Engineer: The target is a DUF4332 domain-containing protein: MLVLPSHFSAEQSQLNQAGLNDWPSLAAQSDLALRRLARCGASEQRLIKLRGQARLISELGLEPEQAALLLYAGIASAAGLAEASPQQLLRQLGRLQRSLTGSAVATPDSTQVRAWIAAARRATGRPPN

The starting minibinder is: MKFLFIDKMTEEEFEKFYKKNPKYFPKGFKEVLKEFKKLKKEKKENKDEFTEEDQKKYDRVGIRLYIFQKELEKKMQ

Co-folded model of the target and the binder:
């Protein structure tokens, strides 16, 4: 079952009513389908970001929390990830640790971030760096 | 797999969970949770006054809390 973070409760409700209950199902939705779901407090812009997360998970093999880290950094698509500076992204992810640091929270290392960007570049037809 | 929803616990439930697992929570975690619950309540009860900037704050805190909860689930399995 697709379970969103609590701050997306309105979006979760609309997705449930539409029977969209896994990441691939959300990833497959058209812009028009998301616009039709943007009611009762659910936002089209927020649903587009969630579809972007779903696509990162289903197409690039990221874990849901990795996709959430990227959303925190402002990245909600393979195209956005393909354009990211590895150094800048690492710095953004590192700031999360300063606000919720402890043994329970980890950030990806440089090797993993570069691998994500490379995979996104391949998926969008961009040459490797 | 069972999902951990710290923000849906009552204050009593959270304090019991927190006291039982103190090493998993960084300093300042309670302030973050308090801010999230405040914004959640404001959105529900005062939605006409809930600004786009309030929504941005809510989303940032919500994503941080979600990431923390997913990592905690892994450590507690």
């Amino acid at each position: 079952m697709l379970v969103l973070p609590s701050h997306f409760s309105a979006e979760q409700s609309q997705l449930n009513q539409a029977g969209l209950n896994d990441w691939p199902s959300l990833a497959a939705q058209s812009d028009l389908a998301l616009r039709r779901l943007a009611r009762c407090g659910a936002s089209e812009q927020r649903l587009i970001k969630l579809r972007g997360q779903a696509r990162l998970i289903s197409e690039l093999g990221l874990e849901p929390e990795q996709a959430a880290l990227l959303l925190y950094a402002g990245i909600a698509s393979a195209a956005g990830l393909a354009e990211a500076s590895p150094q800048q992204l690492l710095r953004q992810l590192g700031r999360l640790q300063r606000s919720l640091t402890g043994s329970a929270v980890a950030t990806p290392d440089s090797t993993q971030v570069r691998a994500w960007i490379a995979a996104a570049r391949r998926a969008t037809g961009r040459p490797p760096n | 797999m069972k999902f951990l929803f710290i923000d849906k616990m009552t204050e009593e439930e959270f304090e019991k969970f927190y006291k039982k697992n103190p090493k998993y929570f960084p300093k300042g975690f309670k302030e973050v949770l308090k801010e999230f619950k405040k914004l959640k309540k404001e959105k529900k009860e005062n939605k006409d006054e809930f600004t786009e900037e309030d929504q941005k704050k809510y989303d940032r805190v919500g994503i941080r809390l979600y990431i923390f909860q997913k990592e905690l689930e892994k450590k507690m399995q």

Analyst: Every structure and change in binding described here is predicted, not measured.

Engineer: What does F3M/E71Q do to binding?

Analyst: Nothing notable; predicted binding holds steady, so the starting design stays. In a binder loop, Met3 rests against target Val3 as Phe3 did. On the binder's third helix, Gln71 keeps contact with target Val105 and removes a negative charge near target Glu65, yet the pair brings no net gain.

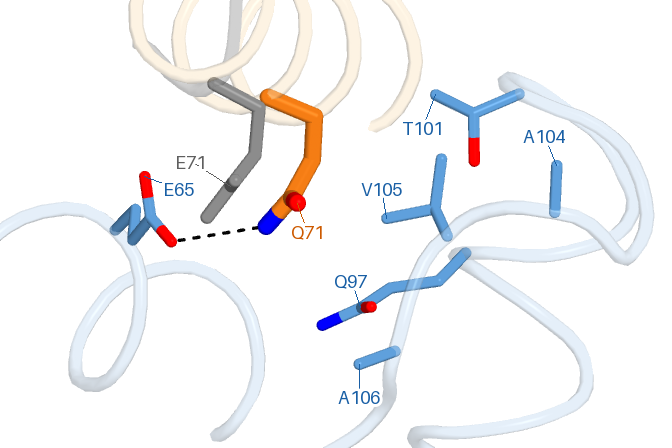
E71Q is shown with the old side chain gray, the new one orange, and target residues including Glu65 and Val105 blue. These views use one predicted model apiece and draw its polar contacts as dashes; some don't hold up in repeat predictions, and the text doesn't count them.

Engineer: Is I63V likely to harm binding?

Analyst: No, it is likely neutral, and it is not kept. Binder Ile63, on the third helix, touches target Ala68 and Tyr72. The smaller valine touches target Tyr72 and Leu100, apparently an even exchange of hydrophobic contacts.

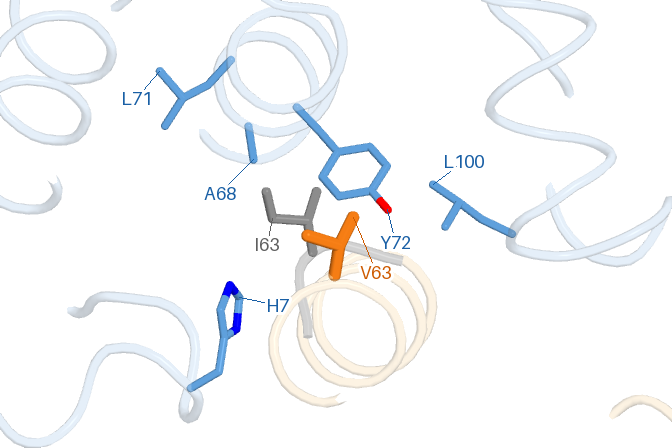
I63V is shown with target Ala68, Tyr72 and Leu100.

Engineer: Suppose someone swaps in K70Q/K74Y. Is that an upgrade?

Analyst: No, a predicted downgrade. On the binder's third helix, Lys70 lies against target Glu65 and Lys74 forms a salt bridge with it. Removing both positive charges plausibly costs that attraction, though the variant cannot be placed reliably on the target.

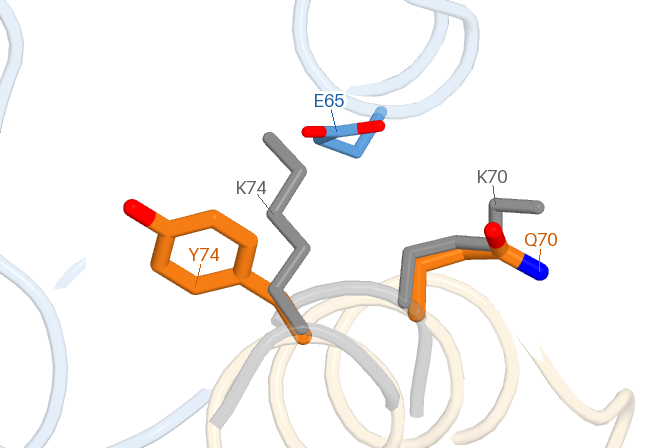
K70Q/K74Y is shown with target Glu65.

Engineer: Following Y66Q/E71T, how does the binder compare with the best design so far?

Analyst: It is predicted to bind worse. Binder Tyr66, also on the third helix, spans target Pro5, Pro64, Glu65 and Ala68, while binder Glu71 meets target Val105. The new contacts are uncertain. Losing the broad aromatic ring may matter, but neither replacement is isolated.

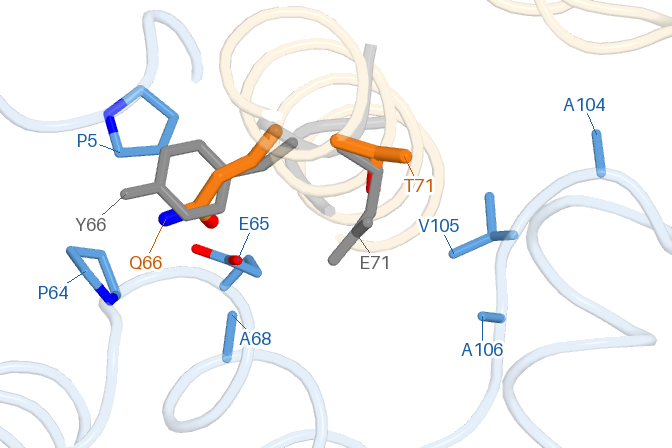
Y66Q/E71T is shown with target Pro5, Pro64, Glu65, Ala68 and Val105.

Engineer: Is binding preserved in the K23E/F36Y variant?

Analyst: No, predicted binding falls sharply, with no dependable bound arrangement. Binder loop residue Lys23 has no lasting target contact, while Phe36 on the second helix sits against target Ser6 and His7. The added hydroxyl may fit poorly there, or the charge reversal may act indirectly.

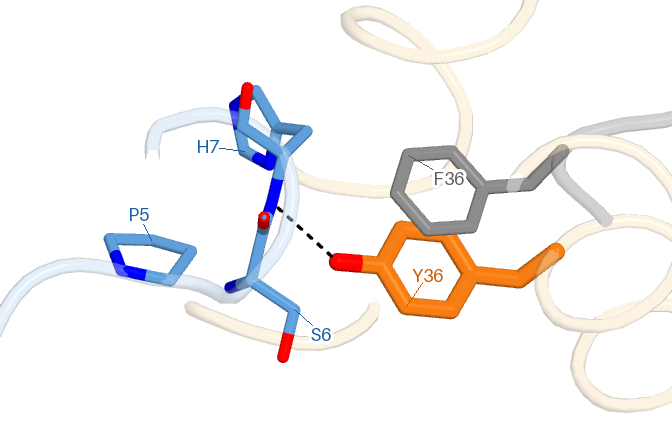
F36Y is shown with target Pro5, Ser6 and His7.

Engineer: What does F3N/Y58F do to binding?

Analyst: It strengthens predicted binding, making this the best design so far. Binder Asn3 still touches target Val3, and Phe58 on the third helix meets target His7 as the tyrosine did. The hydroxyl seems dispensable, but these unchanged partners do not explain the gain.

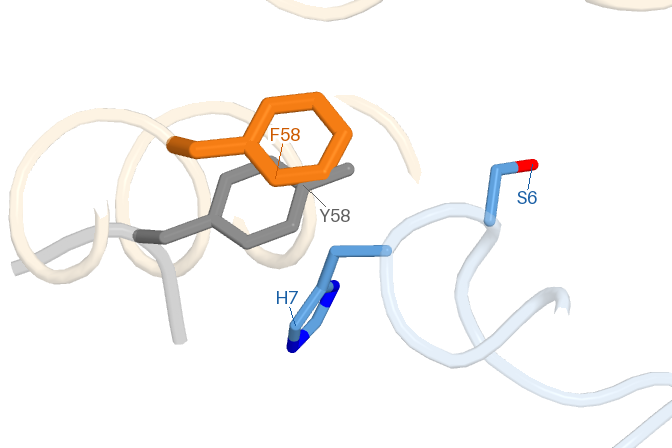
Y58F is shown with target Ser6 and His7.

Engineer: Is D7E/K74I likely to harm binding?

Analyst: Yes, it is predicted to be very harmful. Binder loop residue Asp7 hydrogen-bonds to target Ser6, and binder Lys74 pairs with target Glu65. Glutamate can still accept a hydrogen bond, whereas isoleucine cannot form a salt bridge. That suggests K74I is costlier, although the new geometry is unresolved.

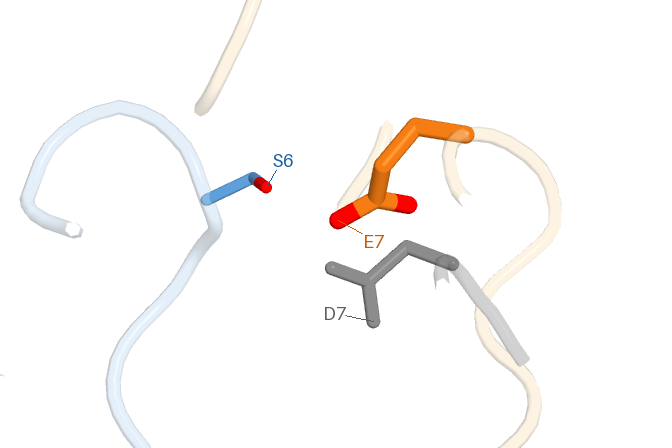
D7E is shown with target Ser6.

Engineer: Would swapping in D59E be an upgrade?

Analyst: No, a large predicted downgrade. Binder Asp59, on the third helix, touches target His7 and forms a salt bridge with target Arg46. Glutamate touches target His7 and Phe8 but loses the bridge. Elsewhere, binder Lys43 comes near the like-charged target Arg46, binder Asn3 leaves target Val3, and binder Arg60 loses its hold on target Ser99 and Leu100. Despite its identical charge, the longer side chain seems to shift the wider interface.

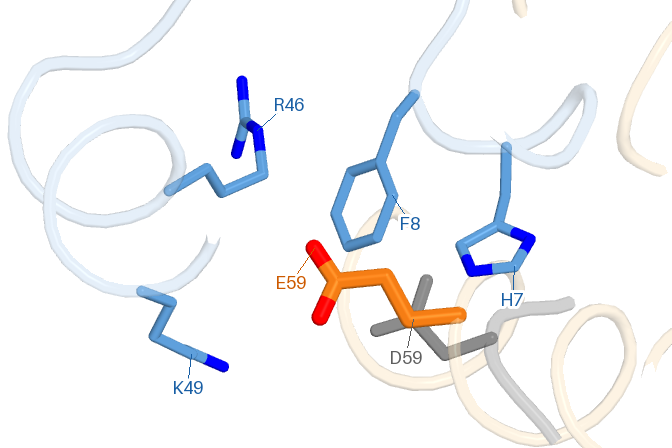
D59E is shown with target His7, Phe8 and Arg46.

Engineer: After D7Q/K70N, how does the binder compare with the best design so far?

Analyst: It is expected to bind far worse. The replacements alter binder Asp7, which bonds to target Ser6, and binder Lys70, beside target Glu65. Neutral amides may serve these polar partners less well, but without a trustworthy placement the cause stays open.

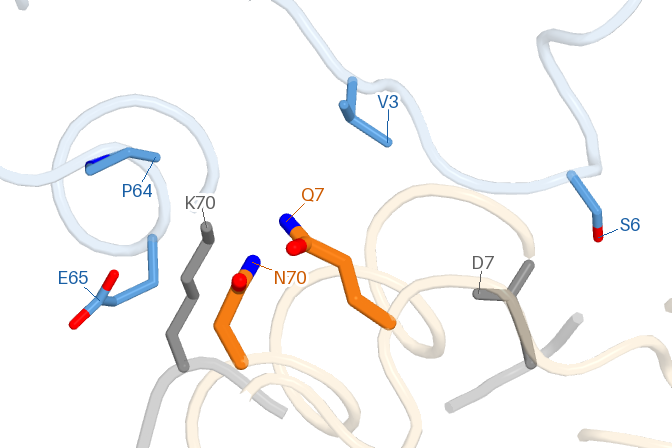
D7Q/K70N is shown with target Ser6 and Glu65.

Engineer: Is binding preserved with P26L/E71Q?

Analyst: No, computed binding is greatly reduced. Binder loop residue Pro26 only grazes target Ala104, whereas leucine reaches target Leu100, Thr101 and Gly102. Binder Gln71 keeps target Val105 and adds a hydrogen bond to the backbone of target Ala106. However, binder Asn3 and Ile63 lose target Val3 and Leu100, respectively. E71Q appears earlier in a neutral pair, so replacing the rigid proline is the likelier problem.

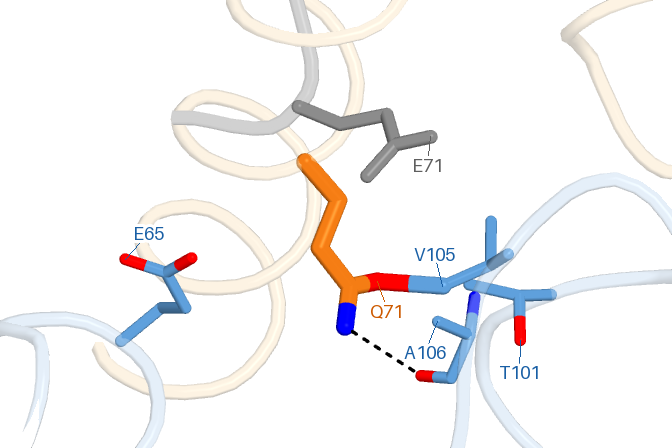
E71Q is shown with target Val105 and Ala106.

Engineer: What does R64M/K70E do to binding?

Analyst: It greatly weakens predicted binding and leaves the binder's position uncertain. Binder Arg64, on the third helix, lies against target Leu100 and hydrogen-bonds to its backbone, a bond methionine cannot replace. K70E also puts an acid where lysine meets target Glu65. Either could contribute.

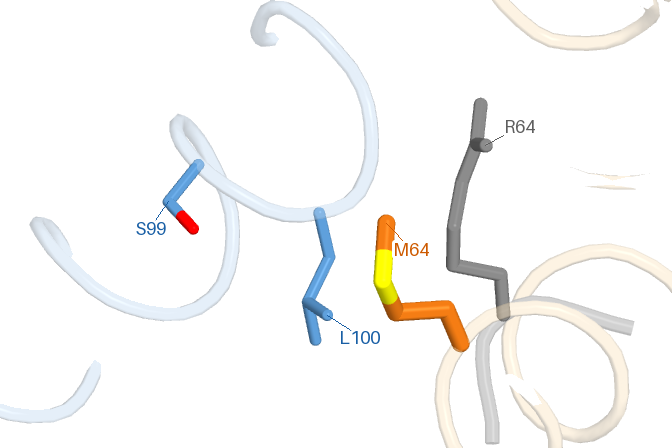
R64M is shown with target Ser99 and Leu100.

Engineer: Is F5W/D59L likely to be harmful?

Analyst: Yes, severely so in the prediction, which offers no reliable new contacts. Binder loop residue Phe5 touches target Met1 and Val3, where tryptophan may be too bulky. Leucine is also bulkier than binder Asp59 and lacks its polarity beside target His7 and Arg46.

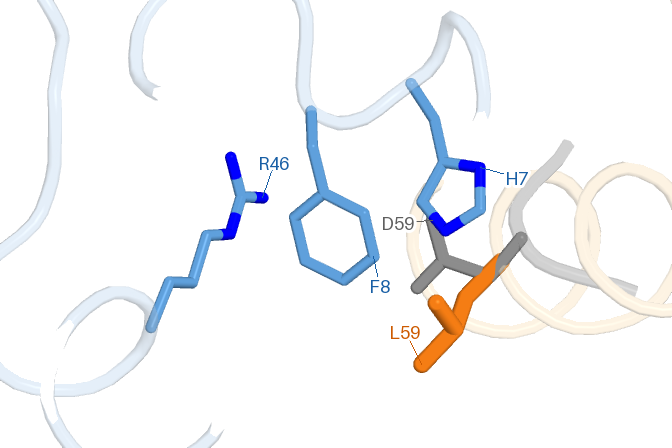
D59L is shown with target His7, Phe8 and Arg46.

Engineer: Suppose someone swaps in F5Q/T10S. Is that an upgrade?

Analyst: Yes, a predicted upgrade, and it becomes the best design so far. Binder Gln5 keeps target Val3 but releases target Met1, whose backbone now hydrogen-bonds to binder Asn3. That bond may help, even though binder Lys43 approaches the positive target Arg46. Binder loop position 10 has no persistent target contact before or after, but its contribution cannot be separated.

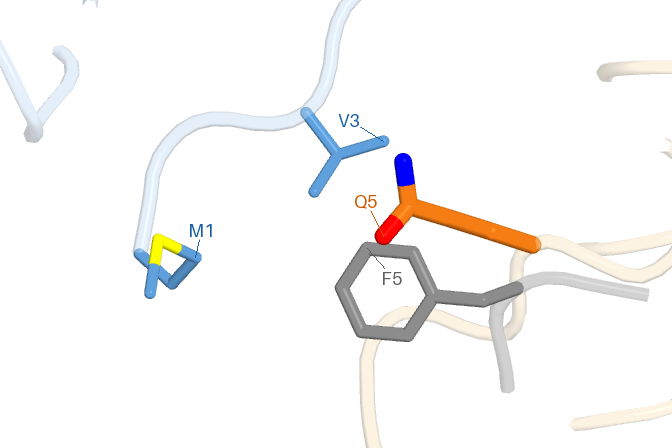
F5Q is shown with target Met1 and Val3.

Engineer: Following D59T/I63V, how does the binder compare?

Analyst: It is predicted to bind better, and both replacements carry forward. By now, binder Asp59 touches target His7 without its earlier salt bridge. Threonine keeps that contact and adds target Tyr72, while binder Val63 retains Tyr72 but gives up target Ala68 and Leu100. Binder Lys43 also no longer sits near target Arg46. Since I63V alone is neutral in the starting design, compact threonine is the likelier contributor.

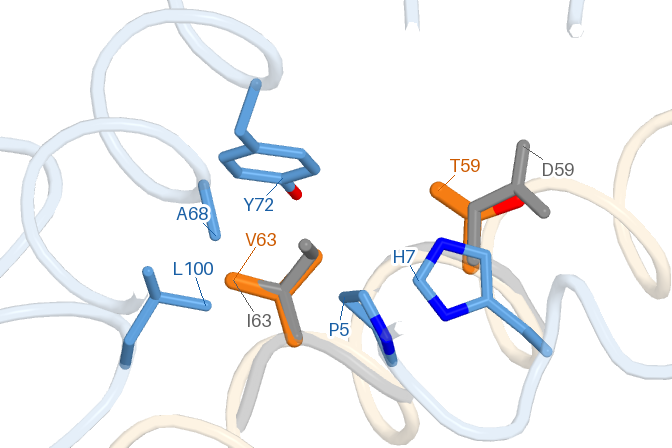
D59T/I63V is shown with target His7, Ala68, Tyr72 and Leu100.

Engineer: Is binding preserved in the T59Y/Y66I variant?

Analyst: No, modelled binding drops steeply, with no convincing fit. Binder Tyr66 hydrogen-bonds to the backbone of target Val3 and touches target Val3, Leu4, Pro5, Pro64, Glu65 and Ala68. Isoleucine has neither its hydroxyl nor its reach. A tyrosine replacing binder Thr59 may also crowd target His7 and Tyr72.

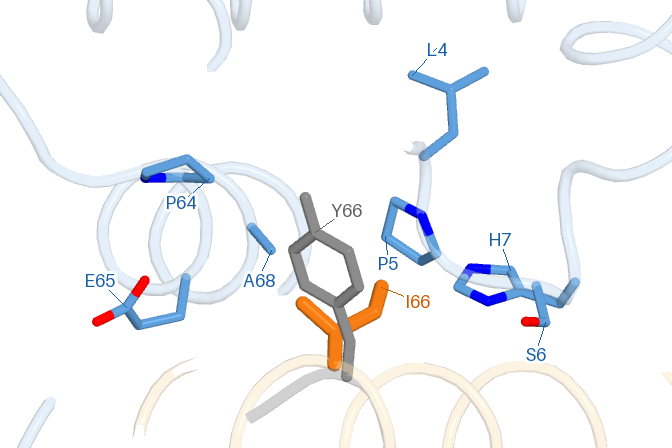
Y66I is shown with the variant laid onto the earlier design's pose, beside target Leu4, Pro5, Pro64, Glu65 and Ala68.

Engineer: What does D7E alone do to binding?

Analyst: Predicted binding holds steady, so Asp7 stays. Binder Glu7 preserves the hydrogen bond to target Ser6 and also rests against it. This points further toward K74I as the problem in D7E/K74I, although the surrounding design differs.

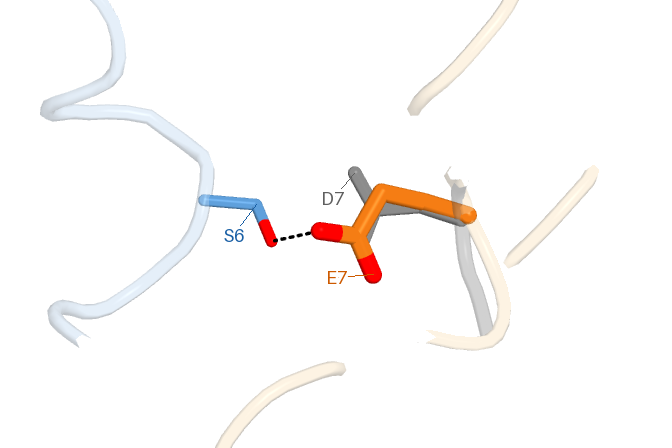
D7E is shown beside target Ser6.

Engineer: Is N3P/T59D likely to harm binding?

Analyst: Yes, harm is expected. Binder Pro3 keeps target Val3 but loses asparagine's contact and backbone hydrogen bond with target Met1. Binder Asp59 keeps target His7 but loses Tyr72. Both losses may count.

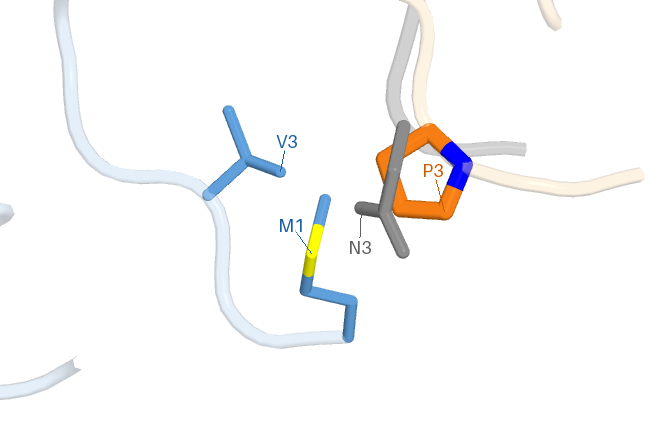
N3P is shown with target Met1 and Val3.

Engineer: Would swapping in F68L be an upgrade?

Analyst: Yes, a predicted upgrade, and it is kept. Binder Phe68, on the third helix, touches target Thr101, Ala104 and Val105, while leucine touches only Thr101. The smaller hydrophobic side chain may let the helix settle more comfortably, but the contacts alone do not explain the gain.

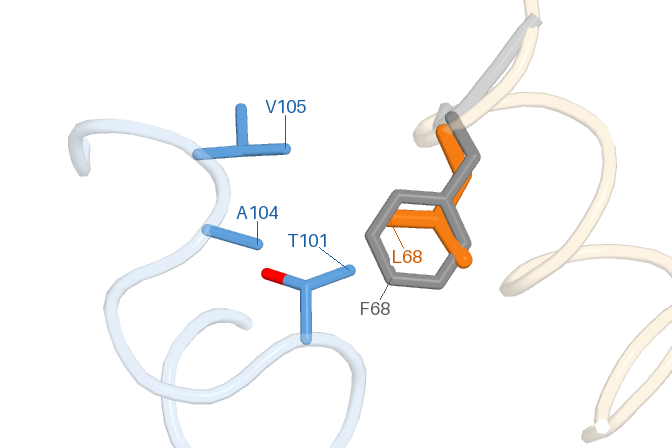
F68L is shown with target Thr101, Ala104 and Val105.

Engineer: Which design is best overall?

Analyst: The one carrying F3N/F5Q/T10S/Y58F/D59T/I63V/F68L, which has a confidently modelled interface and is predicted to bind far better than the start: MKNLQIDKMSEEEFEKFYKKNPKYFPKGFKEVLKEFKKLKKEKKENKDEFTEEDQKKFTRVGVRLYILQKELEKKMQ

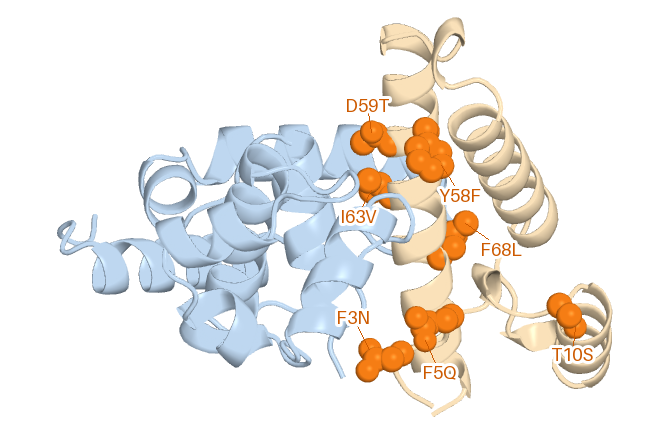
The whole final complex shows the target in pale blue and the binder in pale orange, with side chains that differ from the start as orange spheres.

Engineer: What does this target want from a binder?

Analyst: The predictions favor an interface carried mainly by the binder's third helix. Compact Thr59 and Val63 meet target Tyr72, Ile67 covers target Leu69, Thr101 and Val105, and leucine outperforms phenylalanine at binder position 68. Aromatic rings sit elsewhere: binder Phe58 and second-helix Phe36 meet target His7, while binder Tyr66 spans target Pro5 and Pro64 and bonds to the backbone of target Val3.

They also favor polar side chains around that core. Binder Arg60 and Arg64 hydrogen-bond to the target backbone at Ser99 and Leu100. Binder Lys70 meets target Glu65, and Lys74 pairs with target Glu63 and Glu65. Binder Asn3 and Gln5 engage the target's N-terminus, and either acid at binder position 7 suits target Ser6.

The clearest thing to avoid is glutamate at binder position 59, and probably other bulky residues there. The predictions also discourage removing the lysines facing target Glu65 or replacing binder Pro26, Phe36, Arg64 or Tyr66, though those warnings rest on paired replacements.